# Nanobody variants against a PqqD family chaperone

The target is a PqqD family chaperone from lasso peptide biosynthesis. The site combines a strand, which pairs with the nanobody's CDR2 backbone, and neighbouring helices. All structures and outcomes here are predictions from a model, and none has been checked by experiment.

Target sequence: MSHTFALMPHVSLAETDDGAVLLHERTGRYWQLNATGLSVLRRLTGGDTPEQAASALASQHALPETRARDDVAALLASLRSADLLRESR

Starting nanobody: EVQLVESGGGLVQPGGSLTLSCAASGFTVDSKSVAWYRQAPGKKRELVAGIFGKFLLYYMDSVKGRFTISRDNAKNSVYLQMNSLRAEDTAVYYCAADKRPYTEPLYWGQGTLVTVSS

Structure prediction before any mutation:
Amino acid sequence: MSHTFALMPHVSLAETDDGAVLLHERTGRYWQLNATGLSVLRRLTGGDTPEQAASALASQHALPETRARDDVAALLASLRSADLLRESR
Amino acid sequence: EVQLVESGGGLVQPGGSLTLSCAASGFTVDSKSVAWYRQAPGKKRELVAGIFGKFLLYYMDSVKGRFTISRDNAKNSVYLQMNSLRAEDTAVYYCAADKRPYTEPLYWGQGTLVTVSS
Repeated sequence: MSHTFALMPHVSLAETDDGAVLLHERTGRYWQLNATGLSVLRRLTGGDTPEQAASALASQHALPETRARDDVAALLASLRSADLLRESR
Repeated sequence: EVQLVESGGGLVQPGGSLTLSCAASGFTVDSKSVAWYRQAPGKKRELVAGIFGKFLLYYMDSVKGRFTISRDNAKNSVYLQMNSLRAEDTAVYYCAADKRPYTEPLYWGQGTLVTVSS
């Protein structure tokens, strides 16, 4: 099965100078994503695997690969638990 | 052993400000998600604000623009600056942390009472 990612249907994203705002329209919950987090989100929704997104993060920010993988995993877990992001079948 | 100790609660008039502090021990505040919850009498505990990893901040709708969550790694503490307080902000505020991204917070503080009354 394909493991692509998408924002939930009731989530809107607005870019800001500092990153993005995510609004969960059904709950009214408001989330702020910094510029680095937005970059990671764009990769994931654009078809990157978590590993590919982590490699890009590591390269872009001169981080160890293991640190970048942990950071991407934590972001994914948070976005999924907040009902902001889903994995496509 | 993980411990979270909240402080800074008190009685304040509407429109006033308070800063809540959460001192953590047994883990570093930059290594886990840390969040503030509140519970008003007769209501379910609700997530107010959180720092989730390195990239994601949360604020519930009714507090955005008024509350600011921040982290001080040197003091191993998380803060909630509460401005423009309203009567509906009256609650016991809890600092919480988890070790797992998909679960309820594993660790809770004892809570600090905030009362907003005219």

Each step is compared with the parent sequence, the best design up to that point. Residues belong to the binder unless marked as the target's.

## Step 1: phenylalanine in place of Tyr58, methionine in place of Tyr102

Problem: Tyr58 rests against target Arg29 and Trp31, while Tyr102 only grazes target Ser81. What does replacing both tyrosines do?

Solution: Predicted affinity rises sharply, and both mutations are kept. Phe58 holds the same contacts, and Met102 joins it against target Arg29 and Trp31. Flexible methionine may fit well around the indole ring, though neither mutation is tested alone.

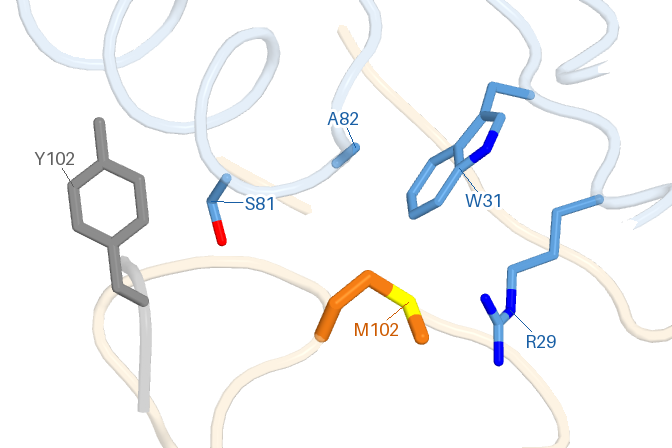
Methionine (new, orange) in place of Tyr102 (old, gray, overlaid on the new pose), with target Arg29, Trp31 and Ser81 in blue. These views use one predicted model apiece and draw its polar contacts as dashes; the text follows the consensus of the predictions, so the two can differ.

## Step 2: phenylalanine in place of Tyr59, lysine in place of Arg100

Problem: Tyr59 touches target Gln32, and Arg100 touches target Ser81. Do two conservative mutations matter?

Solution: Predicted affinity is essentially unchanged, so the parent sequence stays. Both contacts persist, Phe59 adds a backbone hydrogen bond to target Tyr30, and Lys100 reaches target Ala77. Neither the hydroxyl nor the guanidinium seems essential.

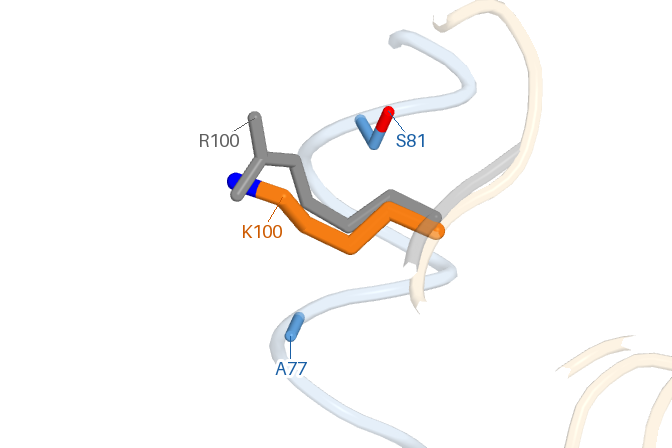
Lysine in place of Arg100, with target Ala77 and Ser81.

## Step 3: histidine in place of Pro101, serine in place of Thr103

Problem: Pro101 lies against target Trp31, Ser78 and Ser81, its backbone hydrogen-bonded to the last, which Thr103 brushes. How does this CDR3 variant fare?

Solution: Predicted affinity falls, and the pair is dropped. His101 touches only target Ser81, and Ser103 has no lasting contact. Arg100 loses target Ser81 and Met102 loses target Arg29, suggesting that rigid proline positions its neighbours.

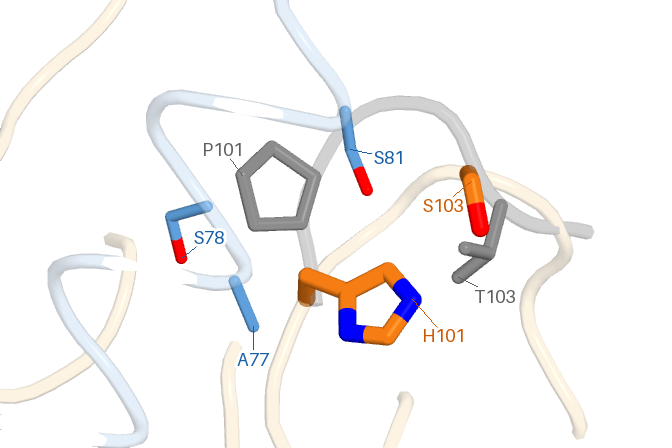
Histidine in place of Pro101 and serine in place of Thr103, old binder overlaid on the new pose, with target Ser78 and Ser81.

## Step 4: isoleucine in place of Val34, tyrosine in place of Phe58

Problem: Val34 makes no stable target contact, and Phe58 meets target Arg29 and Trp31. What do an extra carbon and a restored hydroxyl bring?

Solution: Predicted affinity rises, and both enter the parent sequence. Neither position changes partners, and Pro101 loses its packing against target Ser81, so the contacts do not explain the gain.

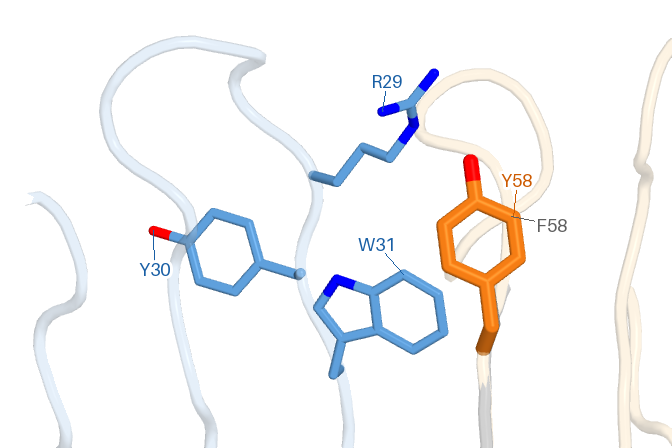
Tyrosine in place of Phe58, with target Arg29, Tyr30 and Trp31.

## Step 5: isoleucine in place of Tyr58, phenylalanine in place of Tyr59

Problem: Tyr58 covers target Arg29 and Trp31, and Tyr59 meets target Gln32. How do less polar residues compare?

Solution: Predicted affinity falls steeply; neither is kept. The contacts remain, and Phe59 again bonds to the backbone of target Tyr30. Since step 2 tolerates Phe59, the likelier cause is Ile58, which lacks a flat ring to lay against arginine and tryptophan.

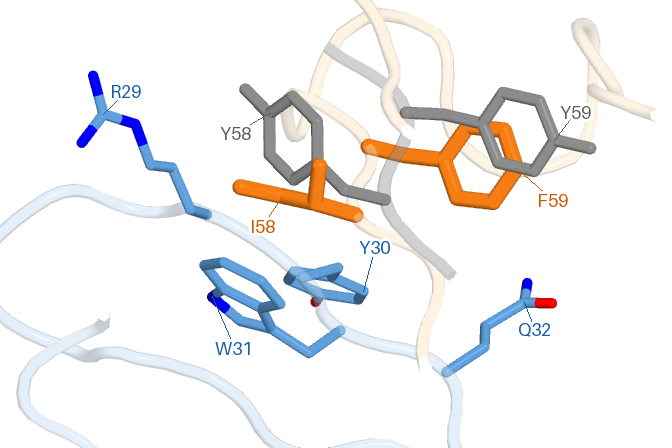
Isoleucine in place of Tyr58 and phenylalanine in place of Tyr59, with target Arg29 through Gln32.

## Step 6: threonine in place of Phe55, arginine in place of Tyr59

Problem: Phe55 pairs its backbone with target Asn34 and nestles among target Thr36, Gly37, Asp71 and Leu75. Tyr59 touches target Gln32. What happens with more polar side chains?

Solution: A large fall in predicted affinity leaves the parent sequence standing. The variant cannot be placed reliably, so its contacts are unknown. Threonine probably underfills the ring's space, although Arg59 may contribute.

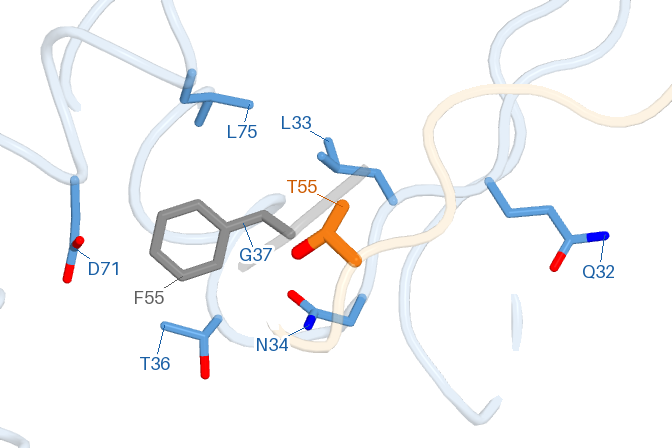
Threonine in place of Phe55, overlaid on the parent's pose, with target Asn34, Asp71 and Leu75.

## Step 7: isoleucine in place of Leu57, leucine in place of Pro101

Problem: Leu57 pairs with the backbone of target Gln32. Pro101 contacts target Trp31, Ser78, Ser81 and Ala82. What follows these hydrophobic swaps?

Solution: Predicted affinity falls heavily, and both are discarded. Ile57 keeps the backbone bond, but Leu101 disengages, Arg100 loses target Ser81 and Met102 loses target Arg29. This points to a disturbed CDR3 loop.

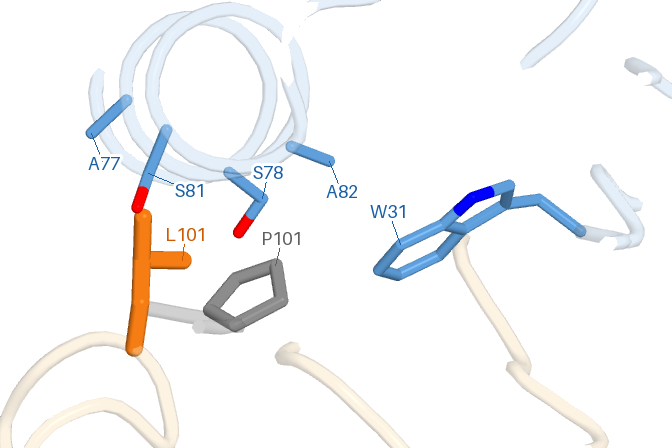
Leucine in place of Pro101, with target Trp31, Ser78 and Ser81.

## Step 8: phenylalanine in place of Leu56, leucine in place of Pro101

Problem: Leu56 sits against target Trp31 and Leu79, and Pro101 shares that tryptophan. What does more bulk around it do?

Solution: The parent sequence stays, as predicted affinity falls sharply. No dependable pose emerges. Crowding is plausible, but Leu101 also accompanies the previous fall, so the role of Phe56 is unclear.

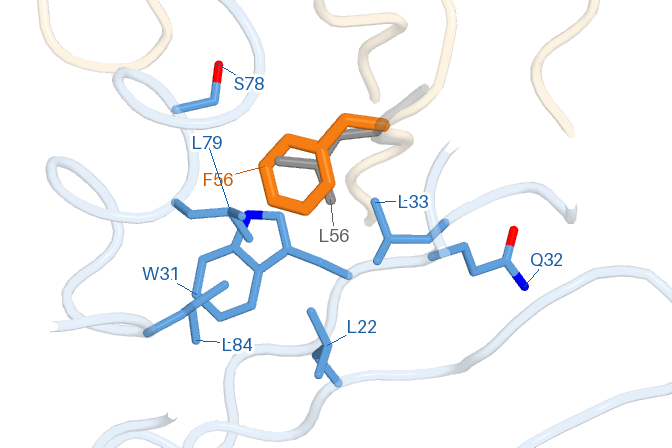
Phenylalanine in place of Leu56, with target Trp31, Leu33 and Leu79.

## Step 9: serine in place of Phe55, leucine in place of Tyr58

Problem: Phe55 bridges target Asn34 and Leu75, while Tyr58 lies on target Arg29 and Trp31. How do smaller residues perform?

Solution: Predicted affinity falls a long way, and neither is retained. The binding geometry is uncertain, but losing two rings probably removes much of the packing surface.

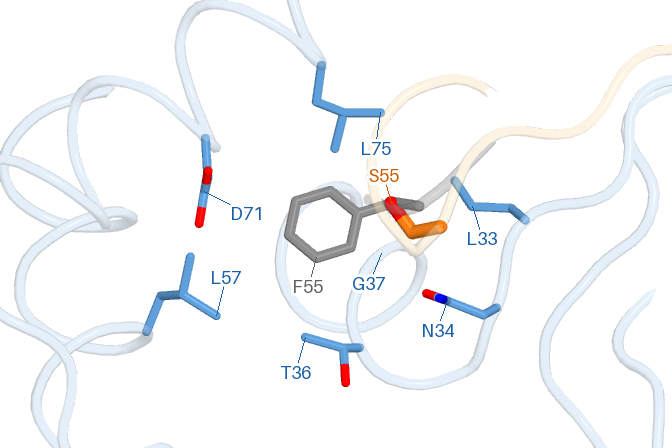
Serine in place of Phe55, overlaid on the parent's pose, with target Asn34, Gly37 and Leu75.

## Step 10: histidine in place of Phe52, glycine in place of Arg100

Problem: Phe52 touches target Trp31, and Arg100 lies along target Ala77 and Ser81. Which way does this pair move the prediction?

Solution: Predicted affinity falls, and the pair is set aside. His52 still meets target Trp31, while Gly100 only skims target Ser81. Leu56 and Pro101 gain packing against target Ser78 and Ser81, respectively, but a more polar ring or a looser loop may outweigh that.

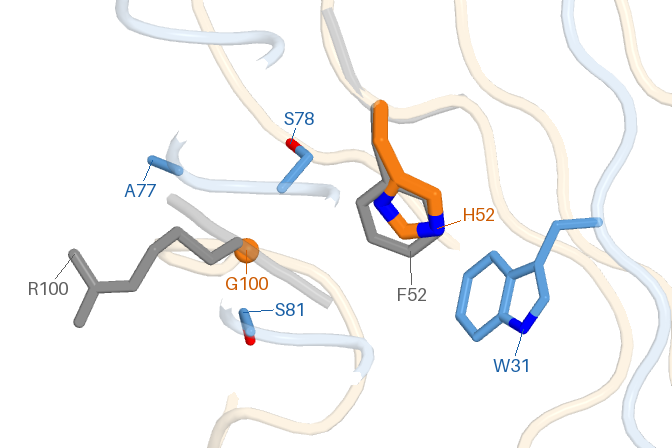
Histidine in place of Phe52 and glycine in place of Arg100, with target Trp31, Ala77 and Ser81.

## Step 11: phenylalanine in place of Leu56, serine in place of Arg100

Problem: Leu56 contacts target Trp31 and Leu79, and Arg100 contacts target Ala77 and Ser81. What if one grows and the other shrinks?

Solution: Predicted affinity falls steeply, so neither carries forward. Phe56 adds target Leu33, Ser78, Ala82 and Leu84, yet Pro101 loses target Ala82 and Ser100 hardly reaches target Ser81. The ring may crowd the site despite touching more, though losing arginine could also matter.

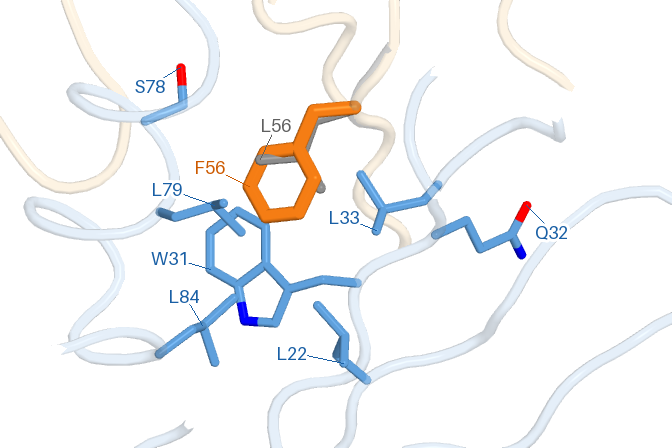
Phenylalanine in place of Leu56, with target Trp31, Leu33, Leu79 and Leu84.

## Step 12: asparagine in place of Ser33, leucine in place of Asp98

Problem: Neither Ser33 nor Asp98 touches the target consistently. What comes of replacing them?

Solution: Predicted affinity rises greatly, and both join the parent sequence. Asn33 just brushes target Ser78, Leu98 makes no lasting contact, and Pro101 loses target Ala82. Contacts do not account for this; one possibility is better support for the loops' bound shape.

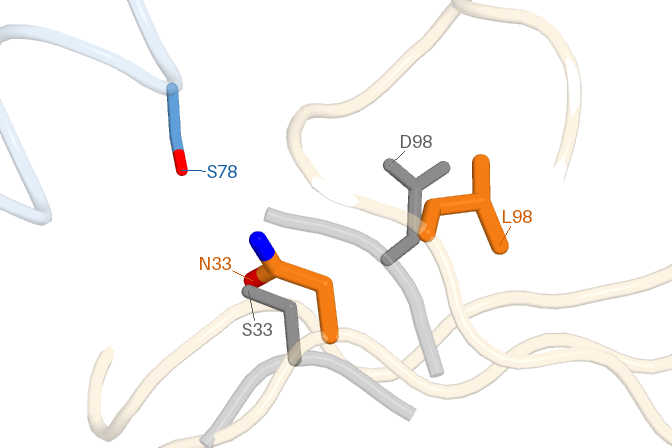
Asparagine in place of Ser33 and leucine in place of Asp98, with target Ser78.

## Step 13: tryptophan in place of Tyr58, tyrosine in place of Pro101

Problem: Tyr58 meets target Arg29 and Trp31, and Pro101 meets target Trp31, Ser78 and Ser81. How do larger rings fare?

Solution: There is a large fall in predicted affinity, and both are dropped. With no trustworthy pose, crowding or an altered loop shape remains a guess.

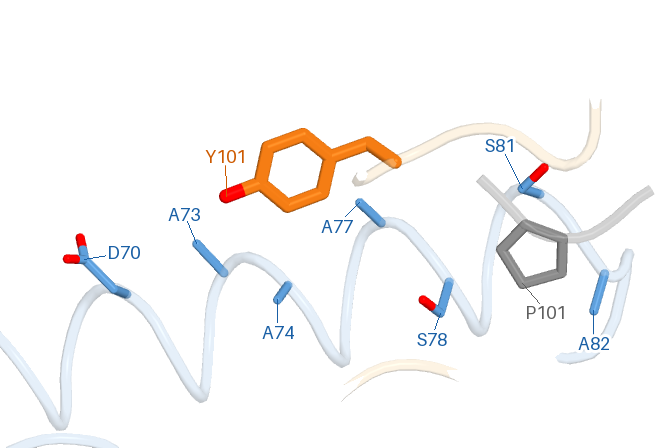
Tyrosine in place of Pro101, overlaid on the parent's pose, with target Ala77, Ser78 and Ser81.

## Step 14: threonine in place of Leu57, tryptophan in place of Pro101

Problem: Through their backbones, Leu57 bonds to target Gln32 and Pro101 to target Ser81. What do new side chains change?

Solution: Predicted affinity falls sharply; the parent sequence stands. Thr57 keeps its bond, and Trp101 lies against target Arg29, Trp31, Ser81 and Ala82 without proline's hydrogen bond. Met102 loses both its partners, apparently displaced by the tryptophan.

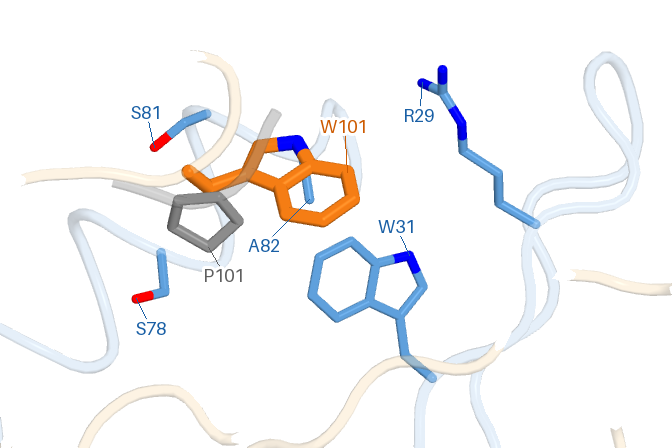
Tryptophan in place of Pro101, with target Arg29, Trp31 and Ser81.

## Step 15: glycine in place of Arg100, leucine in place of Pro101

Problem: Together, Arg100 and Pro101 cover target Trp31, Ala77, Ser78 and Ser81. What happens when both change?

Solution: Predicted affinity falls heavily, and neither is kept. Leu101 preserves proline's contacts this time, but Gly100 disengages and Met102 loses target Trp31. Greater loop flexibility may be responsible.

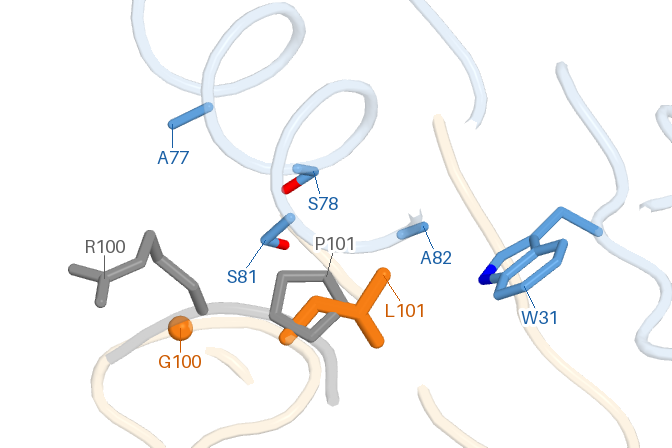
Glycine in place of Arg100 and leucine in place of Pro101, with target Trp31, Ala77 and Ser81.

## Step 16: asparagine in place of Phe55, serine in place of Leu56

Problem: Phe55 reaches target Leu75, and Leu56 touches target Trp31 and Leu79. How do polar residues serve here?

Solution: Predicted affinity falls far below that of the parent sequence, which stays. The pose is unresolved, but small polar groups probably match this hydrophobic surface poorly.

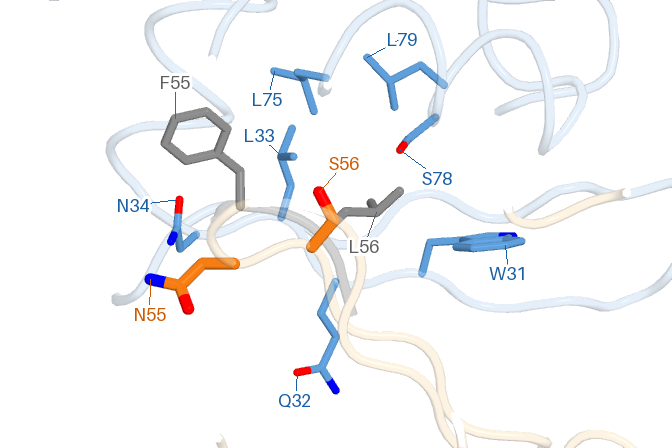
Asparagine in place of Phe55 and serine in place of Leu56, overlaid on the parent's pose, with target Trp31, Leu75 and Leu79.

## The best design and what the predictions favor

The step 12 design ranks highest, with predicted affinity far above the start. It differs from the start by carrying Asn33, Ile34, Leu98 and Met102.

Final nanobody: EVQLVESGGGLVQPGGSLTLSCAASGFTVDSKNIAWYRQAPGKKRELVAGIFGKFLLYYMDSVKGRFTISRDNAKNSVYLQMNSLRAEDTAVYYCAALKRPMTEPLYWGQGTLVTVSS

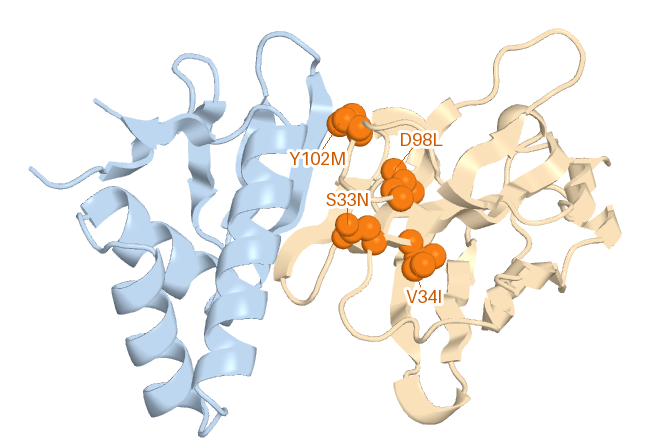
The final complex, target pale blue and binder pale orange, with side chains that differ from the start as orange spheres.

Because mutations come in pairs, preferences at single positions are inferred. In CDR2, the predictions favor phenylalanine at 55, leucine at 56, and tyrosine or phenylalanine at 58. The backbones of 55 and 57 pair with the target strand, Phe52 helps cover target Trp31, and Lys54, never varied, forms a salt bridge with target Asp71.

In CDR3, they favor arginine or lysine at 100, proline at 101 and methionine at 102. Asn33, Ile34 and Leu98 accompany predicted gains with little or no target contact. The predictions argue against small polar residues at 55 and 56, extra bulk at 56, aliphatic residues at 58, very short ones at 100, and every replacement tried for Pro101.